The target was a cytoplasmic protein from Bacillota: MLAKFKDLREQKKAYKECVKRSKALPNDYREVYNIASRYMLNFSTNDSSVINLFPEMLDMFEMGAAEGRDVLEIVGNDVMAFCDGLLEDVSAQTWTGKMRAKMNESIHKKLGR

Starting nanobody, numbered sequentially along the chain: QVQLVESGGGLVQAGGSLRLSCAASGRGIRRIVYGWFRQAPGKEREFVAAIRLGANFTYYADSVKGRFTISRDNAKNTVYLQMNSLKPEDTAVYYCAAGVYGLGALVRGESVYWGQGTQVTVSS

The two are predicted to dock like this:
């Protein structure tokens, strides 16, 4: 599990660092990163679990770019499916994951099982 | 705490193949980055290969590209290293690694859980 940032100042600093790294990417990689990160932010909560995935994506993009790989070789033709794969690792911390857990807990409580 | 158990090491002739396995278990075991390192006698532990689960991104040291393949088995929580066209220079203790942080940190050998290692010996 990725390390969490403890407060909003640390979260903002980490996000700004990711923006700086993304601007150093080749154009195609940067465009994909911007779209992917915006999509992933839709799932964020008060904690930094989703934002902690951004350095992961940048690691892959920077390594792929350094090897001359096409960005679509890394993310595939369905970029949102790629993002969903990353989000699955932190699903318990997203608002959708928390909602799903709460709804399942409520069902089990009502059924007594 | 993640526990990593390597297997599949042994003695093999140059040009041969081996498949290493790394079984991950323990509390909080859903690590998303795994890799292999190796350490030859008298040398520092060096990076071999990494995989980022979820995205299925793989990354290799130049010395093993085209010969080694890292992969995973989702059902068994196991990471593999397929080693083909082995050379005497590949002789080393191979260590499985699980990242506490991200792929970049793992590749640098930083903040990782280590397995106990498995010996691979390639004879000429």
């Amino acid at each position: 599990m990725l390390a969490k940032f403890k407060d909003l100042r640390e979260q903002k600093k980490a996000y700004k660092e990711c923006v700086k790294r993304s601007k150093a990417l080749p154009n195609d990689y940067r465009e994909v990163y911007n779209i992917a990160s915006r999509y992933m932010l839709n799932f964020s909560t008060n904690d930094s679990s989703v934002i902690n995935l951004f350095p992961e994506m940048l690691d892959m993009f920077e390594m792929g770019a350094a090897e001359g790989r096409d960005v679509l070789e890394i993310v595939g033709n369905d970029v949102m499916a790629f993002c969903d794969g990353l989000l699955e690792d932190v699903s318990a911390q997203t608002w959708t994951g928390k909602m799903r857990a709460k709804m399942n807990e409520s069902i089990h409580k009502k059924l007594g099982r | 705490q993640v526990q990593l158990v390597e297997s599949g090491g042994g003695l093999v002739q140059a040009g041969g193949s081996l498949r290493l396995s790394c079984a991950a278990s323990g509390r909080g075991i859903r690590r998303i980055v795994y890799g292999w390192f190796r350490q030859a006698p008298g040398k520092e532990r060096e990076f071999v290969a990494a995989i980022r689960l979820g995205a299925n991104f793989t990354y290799y040291a130049d010395s093993v590209k085209g010969r080694f393949t890292i992969s995973r088995d989702n059902a068994k929580n196991t990471v593999y290293l397929q080693m083909n066209s082995l050379k005497p220079e590949d002789t080393a203790v191979y260590y499985c690694a699980a990242g506490v942080y991200g792929l970049g940190a793992l590749v640098r050998g930083e903040s990782v859980y280590w397995g106990q290692g498995t010996q691979v010996t390639v004879s000429s």

All structures and outcomes here were computed, with no experimental measurements behind them.

## Trial 1: F57Y+G102F

For the binder carrying F57Y+G102F, predicted association was strongly disfavored relative to the starting design, the first baseline. In CDR2, F57 had rested against the target's hydrophobic M60, M63 and I74, while G102 in CDR3 had made a backbone hydrogen bond to target E56. The variant could not be placed reliably, and neither change could be singled out.

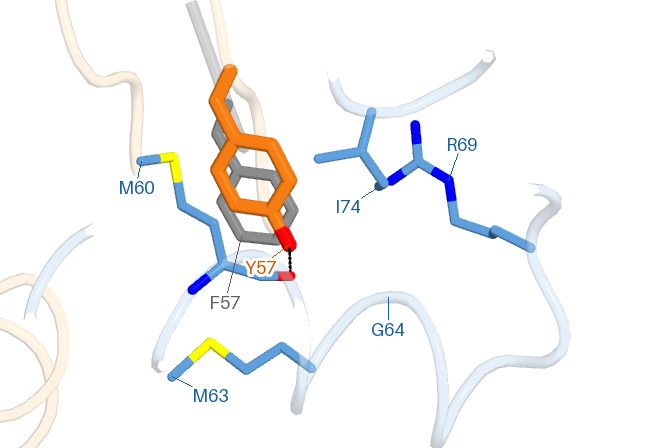
F57Y beside target M60, M63 and I74, with the old side chain gray, the new one orange and target residues blue. In every panel, a dashed line is a polar contact in that particular model; a bond that most other predictions lack is treated as absent in the text.

## Trial 2: T58E+Y59R

T58E+Y59R sent predicted affinity sharply down. Binder T58 had formed a backbone hydrogen bond to target R69, and binder Y59 had lain against target M63 and E67. Although the new charges looked complementary to R69 and E67, no credible complex emerged.

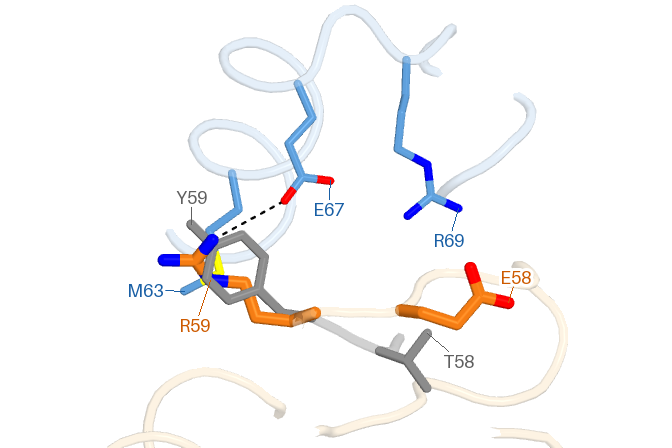
T58E+Y59R near target M63, E67 and R69.

## Trial 3: I32R+R52W+Y59R

With I32R+R52W+Y59R, computed affinity was greatly lowered. Binder R52 had formed salt bridges with target E56 and D89 and touched M60, while binder I32 had leaned on D89. Tryptophan could not supply those bridges, but three changes and an uncertain structure left the cause open.

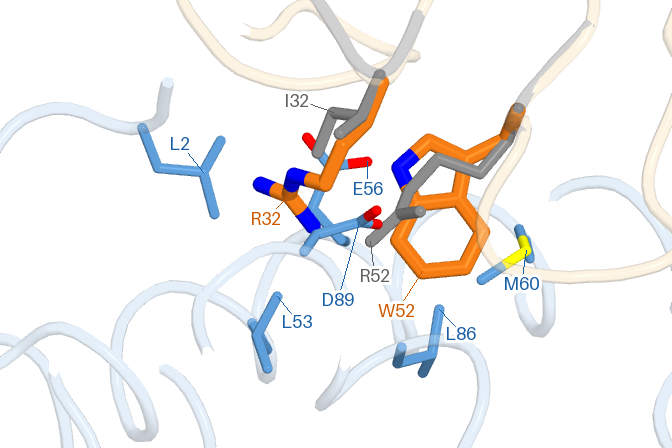
I32R+R52W laid onto the earlier pose, near target E56, M60 and D89.

## Trial 4: R30G+Y59S

Following R30G+Y59S, the target was expected to be bound about as well as by the baseline, which was kept. Binder R30 had only grazed target D89. Binder S59 traded the ring's packing for a hydrogen bond to target E67, which lost its salt bridge to framework K65, and binder L103 gained contact with target M60. The tyrosine thus appeared replaceable in this setting.

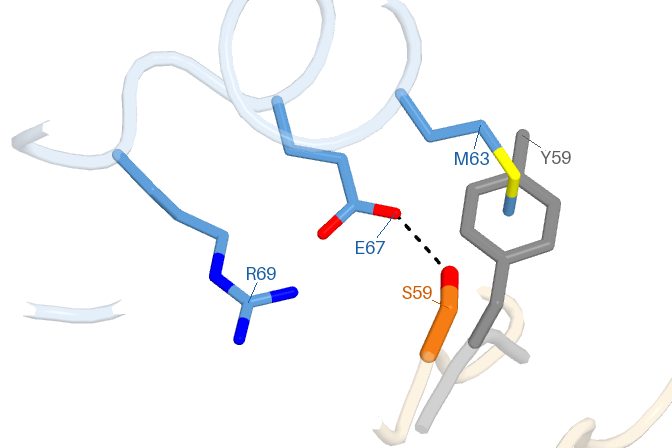
Y59S near target M63, E67 and R69.

## Trial 5: A55V

All told, the A55V variant was predicted to bind more strongly, and it became the baseline. Alanine at this CDR2 position had touched target M60 and F82. Valine kept both and reached G85 and L86 as well. Its extra methyl groups probably filled this hydrophobic patch better, outweighing the contact lost between binder R52 and target M60.

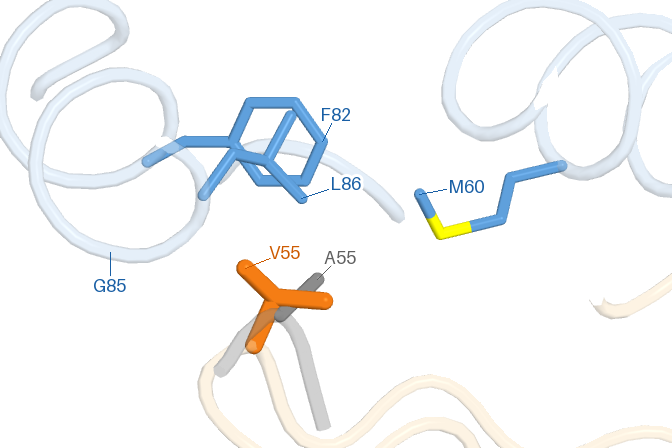
A55V among target M60, F82, G85 and L86.

## Trial 6: G104M

With G104M, the modelled binder performed like the baseline, and the change was dropped. A backbone hydrogen bond from this CDR3 position to target D59 gave way to packing against D59 and M63, while binder V107 lost contact with M63. The gains and losses may have cancelled.

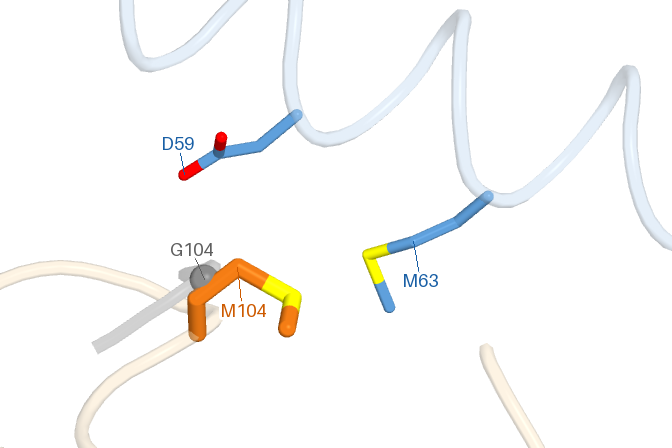
G104M beside target D59 and M63.

## Trial 7: Y34R+R52N+G102L

For Y34R+R52N+G102L, computed association was heavily disfavored, with no dependable binding geometry. Binder Y34 had made no lasting contact, and G102 had only brushed target E56 and D59. Shortening binder R52 removed the charge that had paired with target E56 and D89, though its share of the loss was not isolated.

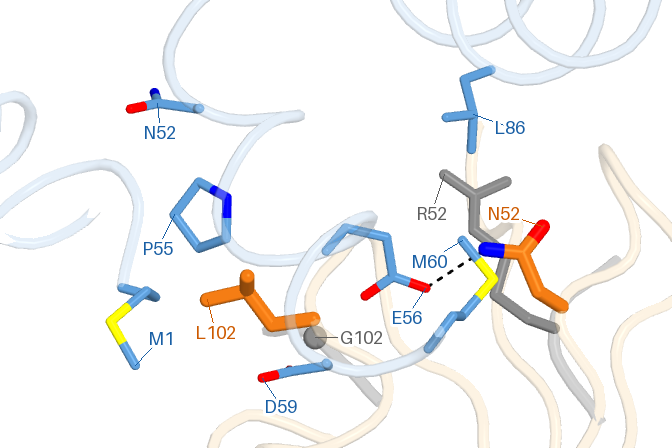
R52N+G102L near target E56, D59 and M60.

## Trial 8: F57H+L103F+G104R

F57H+L103F+G104R registered a steep fall in predicted affinity. Histidine put a smaller, more polar ring where binder F57 had met target M60, M63 and I74. The CDR3 changes added bulk at positions facing target M63 and D59. Without a trustworthy structure, these effects could not be separated.

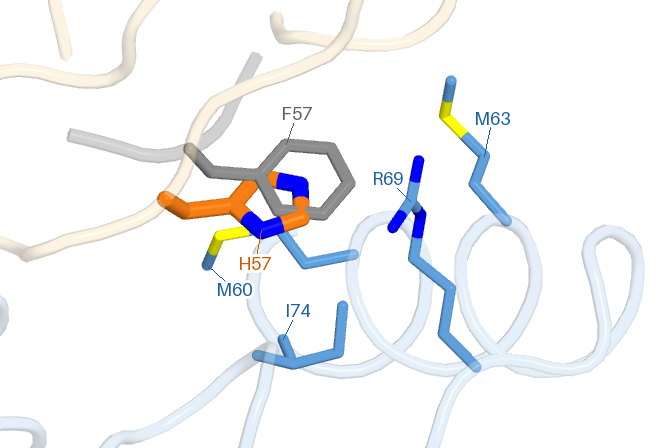
F57H near target M60, M63 and I74.

## Trial 9: I32E+F57P+Y101G

With I32E+F57P+Y101G, expected affinity was far below the baseline's, and the binder's placement was unresolved. Proline removed the ring at position 57 and constrained the backbone, while glutamate at 32 risked repelling target D89. Binder Y101 had only skimmed target E56, but glycine may have loosened CDR3.

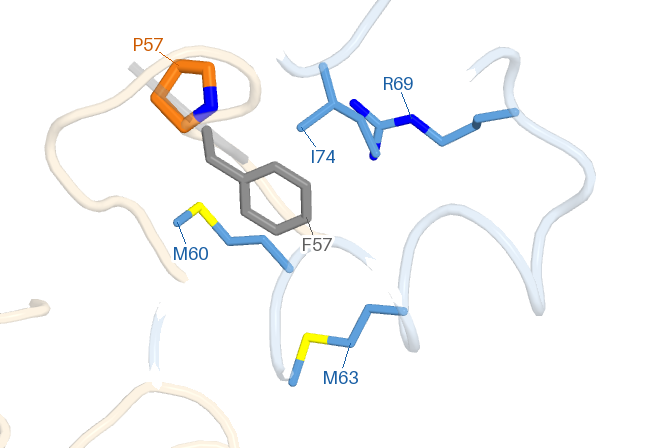
F57P laid onto the earlier pose, near target M60, M63 and I74.

## Trial 10: F57E

Following F57E, the target was predicted to be bound far worse, and no convincing complex formed. This single change showed that binder position 57 mattered in itself. A carboxylate is costly to bury and probably could not stand in for a phenyl ring against target M60, M63 and I74.

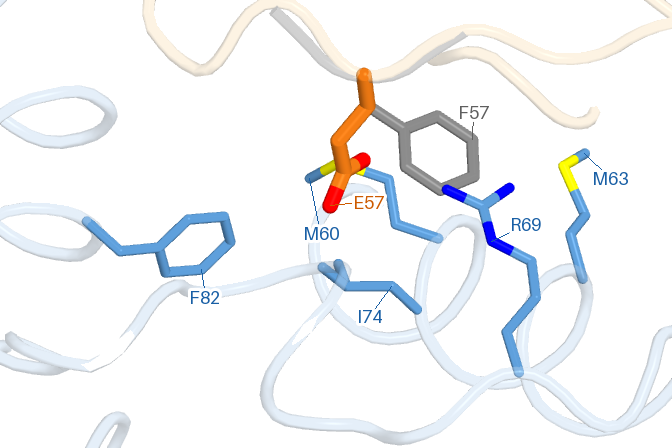
F57E laid onto the earlier pose, near target M60, M63, I74 and F82.

## Trial 11: F57I+Y59L+Y101N

The F57I+Y59L+Y101N variant was computed to bind much more weakly, with no settled orientation. Binder positions 57 and 59 stayed hydrophobic but lost the flat rings that had met target M63. Shape may therefore have mattered at 57, although the accompanying changes clouded that inference.

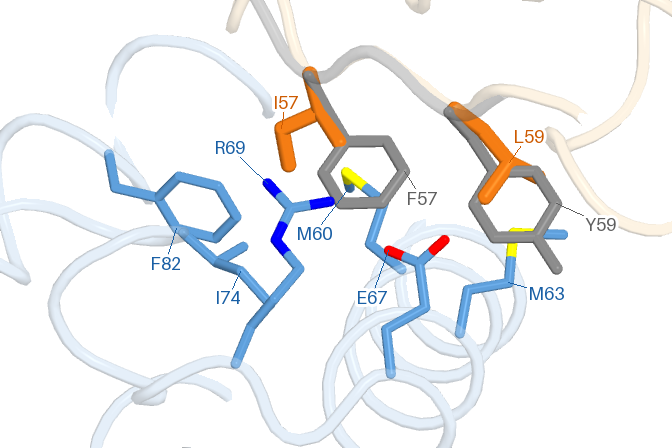
F57I+Y59L laid onto the earlier pose, near target M60, M63, E67 and I74.

## Trial 12: G102R+L103I

With G102R+L103I, the binder outperformed the baseline in prediction, and both changes were carried forward. Where glycine had scarcely reached the target, R102 lay along target P55, E56 and D59 and formed a salt bridge with D59, despite the nearby positive charge of target R21. Binder I103 kept the contact with target M63, binder V107 lost it, and binder R52 regained target M60. Arginine's fit to this acidic stretch was a plausible explanation, but neither change was tested alone.

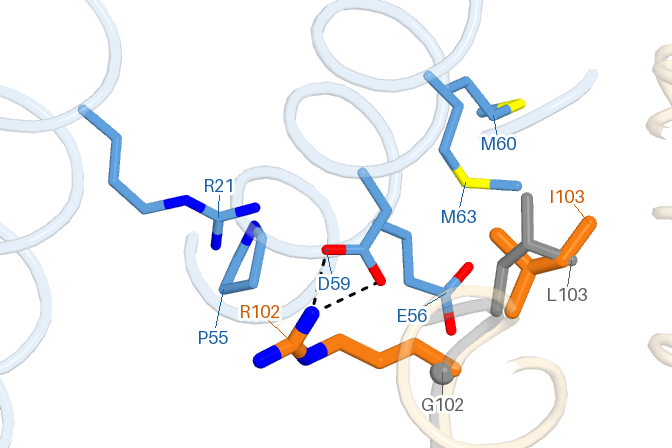
G102R+L103I near target R21, P55, E56, D59 and M63.

## Trial 13: V55I+T58N+I103V

For the binder carrying V55I+T58N+I103V, modelled association was strongly disfavored. Binder I55, though larger than valine, no longer reached target L86, and binder R52 lost target M60. The binder's N58 and V103 preserved the contacts with target R69 and M63, respectively. A poorer fit at 55 was possible, but these modest shifts did not fully explain so large a loss.

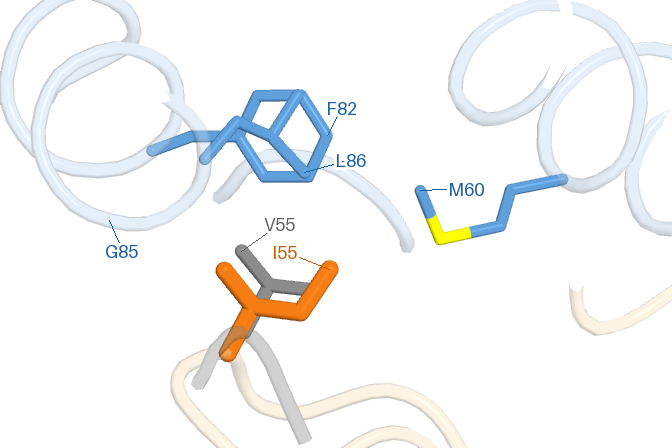
V55I among target M60, F82, G85 and L86.

## Trial 14: V55A

The reversion V55A brought predicted affinity down. Alanine retained target M60 and F82 but gave up G85 and L86. This mirrored trial 5 with a different CDR3, supporting the inference that valine's extra reach was useful.

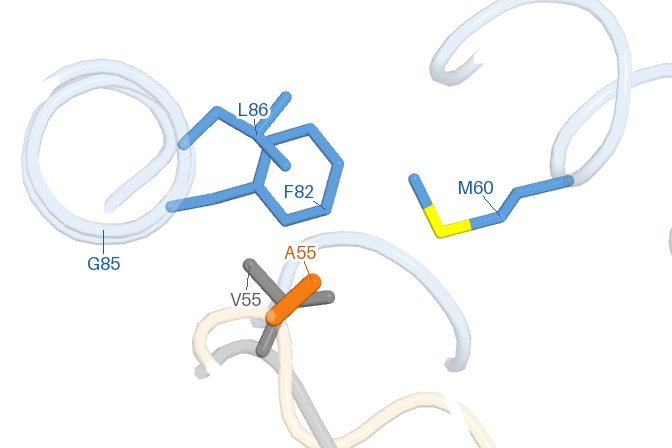
V55A among target M60, F82, G85 and L86.

## Trial 15: R30I+Y59D+R102Y

With R30I+Y59D+R102Y, computed affinity was greatly lowered, and no reliable interface was found. The binder lost the arginines that had bridged to target E56 (from position 30) and D59 (from 102), and gained an aspartate at a position facing target E67. A poorer charge match to this acidic surface may have contributed.

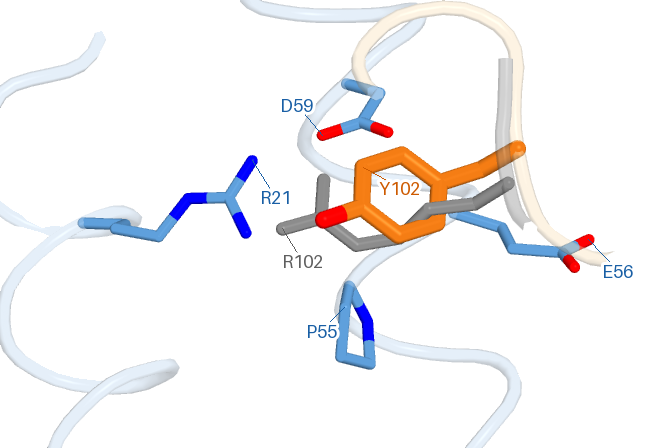
R102Y laid onto the earlier pose, near target R21, P55, E56 and D59.

## Trial 16: Y59N+Y101L

Following Y59N+Y101L, binding was expected to be far worse than the baseline's. Binder N59 still touched target M63 and hydrogen-bonded to E67, and binder L101 skimmed target E56 as tyrosine had. Binder I103 lost its contact with target M63, but the contacts offered little else to explain the size of the drop.

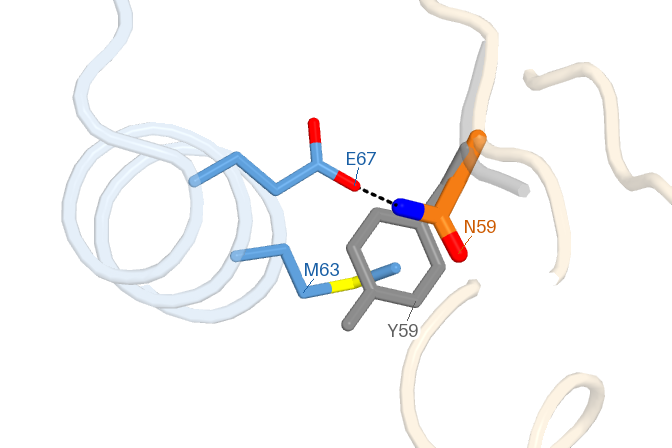
Y59N beside target M63 and E67.

## Trial 17: I32F+R52H

With I32F+R52H, the binder was predicted to perform like the baseline, which stayed in place. Binder F32 still leaned on target D89. H52 gave up both salt bridges but rested against target E56 and M60, while binder I103 gained packing and a backbone hydrogen bond with E56. The bridges thus seemed dispensable when other contacts compensated.

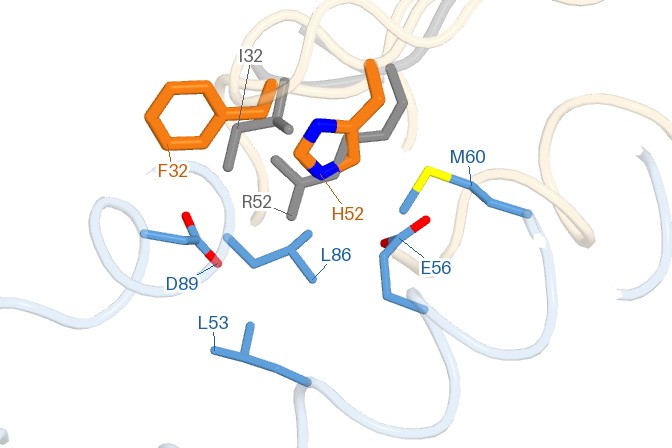
I32F+R52H near target E56, M60 and D89.

## Trial 18: R30S+G54S+G104E

All told, the R30S+G54S+G104E variant was predicted to bind more strongly and became the baseline. In CDR2, where glycine had only grazed target G85, S54 hydrogen-bonded to that residue's backbone and to target D89. Binder R52 added packing against target E56 and L86. These gains may have outweighed the loss of binder R30's salt bridge to E56 and the like charge that binder E104 set against target D59 in place of a backbone hydrogen bond. No variant separated the three changes.

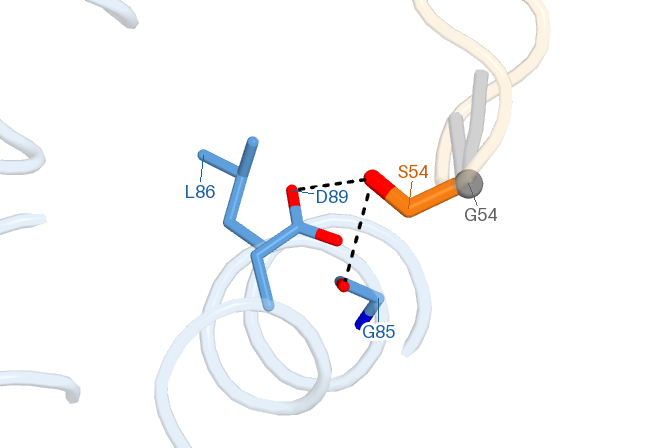
G54S beside target G85, L86 and D89.

## What the predictions favored

The best design carried R30S+G54S+A55V+G102R+L103I+G104E, had a confidently modelled interface and was predicted to bind far better than the starting nanobody.

Final sequence: QVQLVESGGGLVQAGGSLRLSCAASGRGISRIVYGWFRQAPGKEREFVAAIRLSVNFTYYADSVKGRFTISRDNAKNTVYLQMNSLKPEDTAVYYCAAGVYRIEALVRGESVYWGQGTQVTVSS

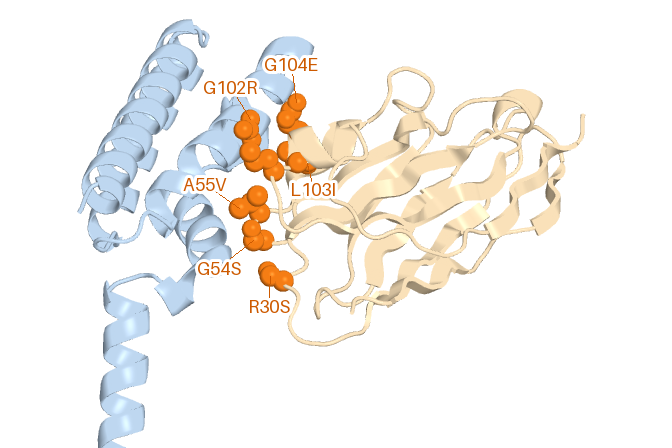
The final complex, with the target pale blue, the binder pale orange and side chains that differ from the start as orange spheres.

The predictions favored a binder that covered the target's hydrophobic helical patch with CDR2 and met the surrounding acidic residues with polar or basic groups. The clearest preferences were phenylalanine at binder position 57, against target M60, M63 and I74, and valine at 55, against target M60, F82, G85 and L86. With support only from combined changes, they also favored serine at 54 for hydrogen bonds to target G85 and D89, arginine at 102 beside target D59, and isoleucine at 103 on target M63.

Binder R52 bridged target E56 and D89, T58 held target R69 through a backbone hydrogen bond, and Y59 and K65 met target E67. Histidine at 52 and serine at 59 were each tolerated in one combination. Charge alone was an incomplete guide, since the best design placed a glutamate beside target D59. The predictions argued against replacing binder F57 or shrinking V55 and, less certainly, against enlarging V55 or putting a charged residue at binder position 59.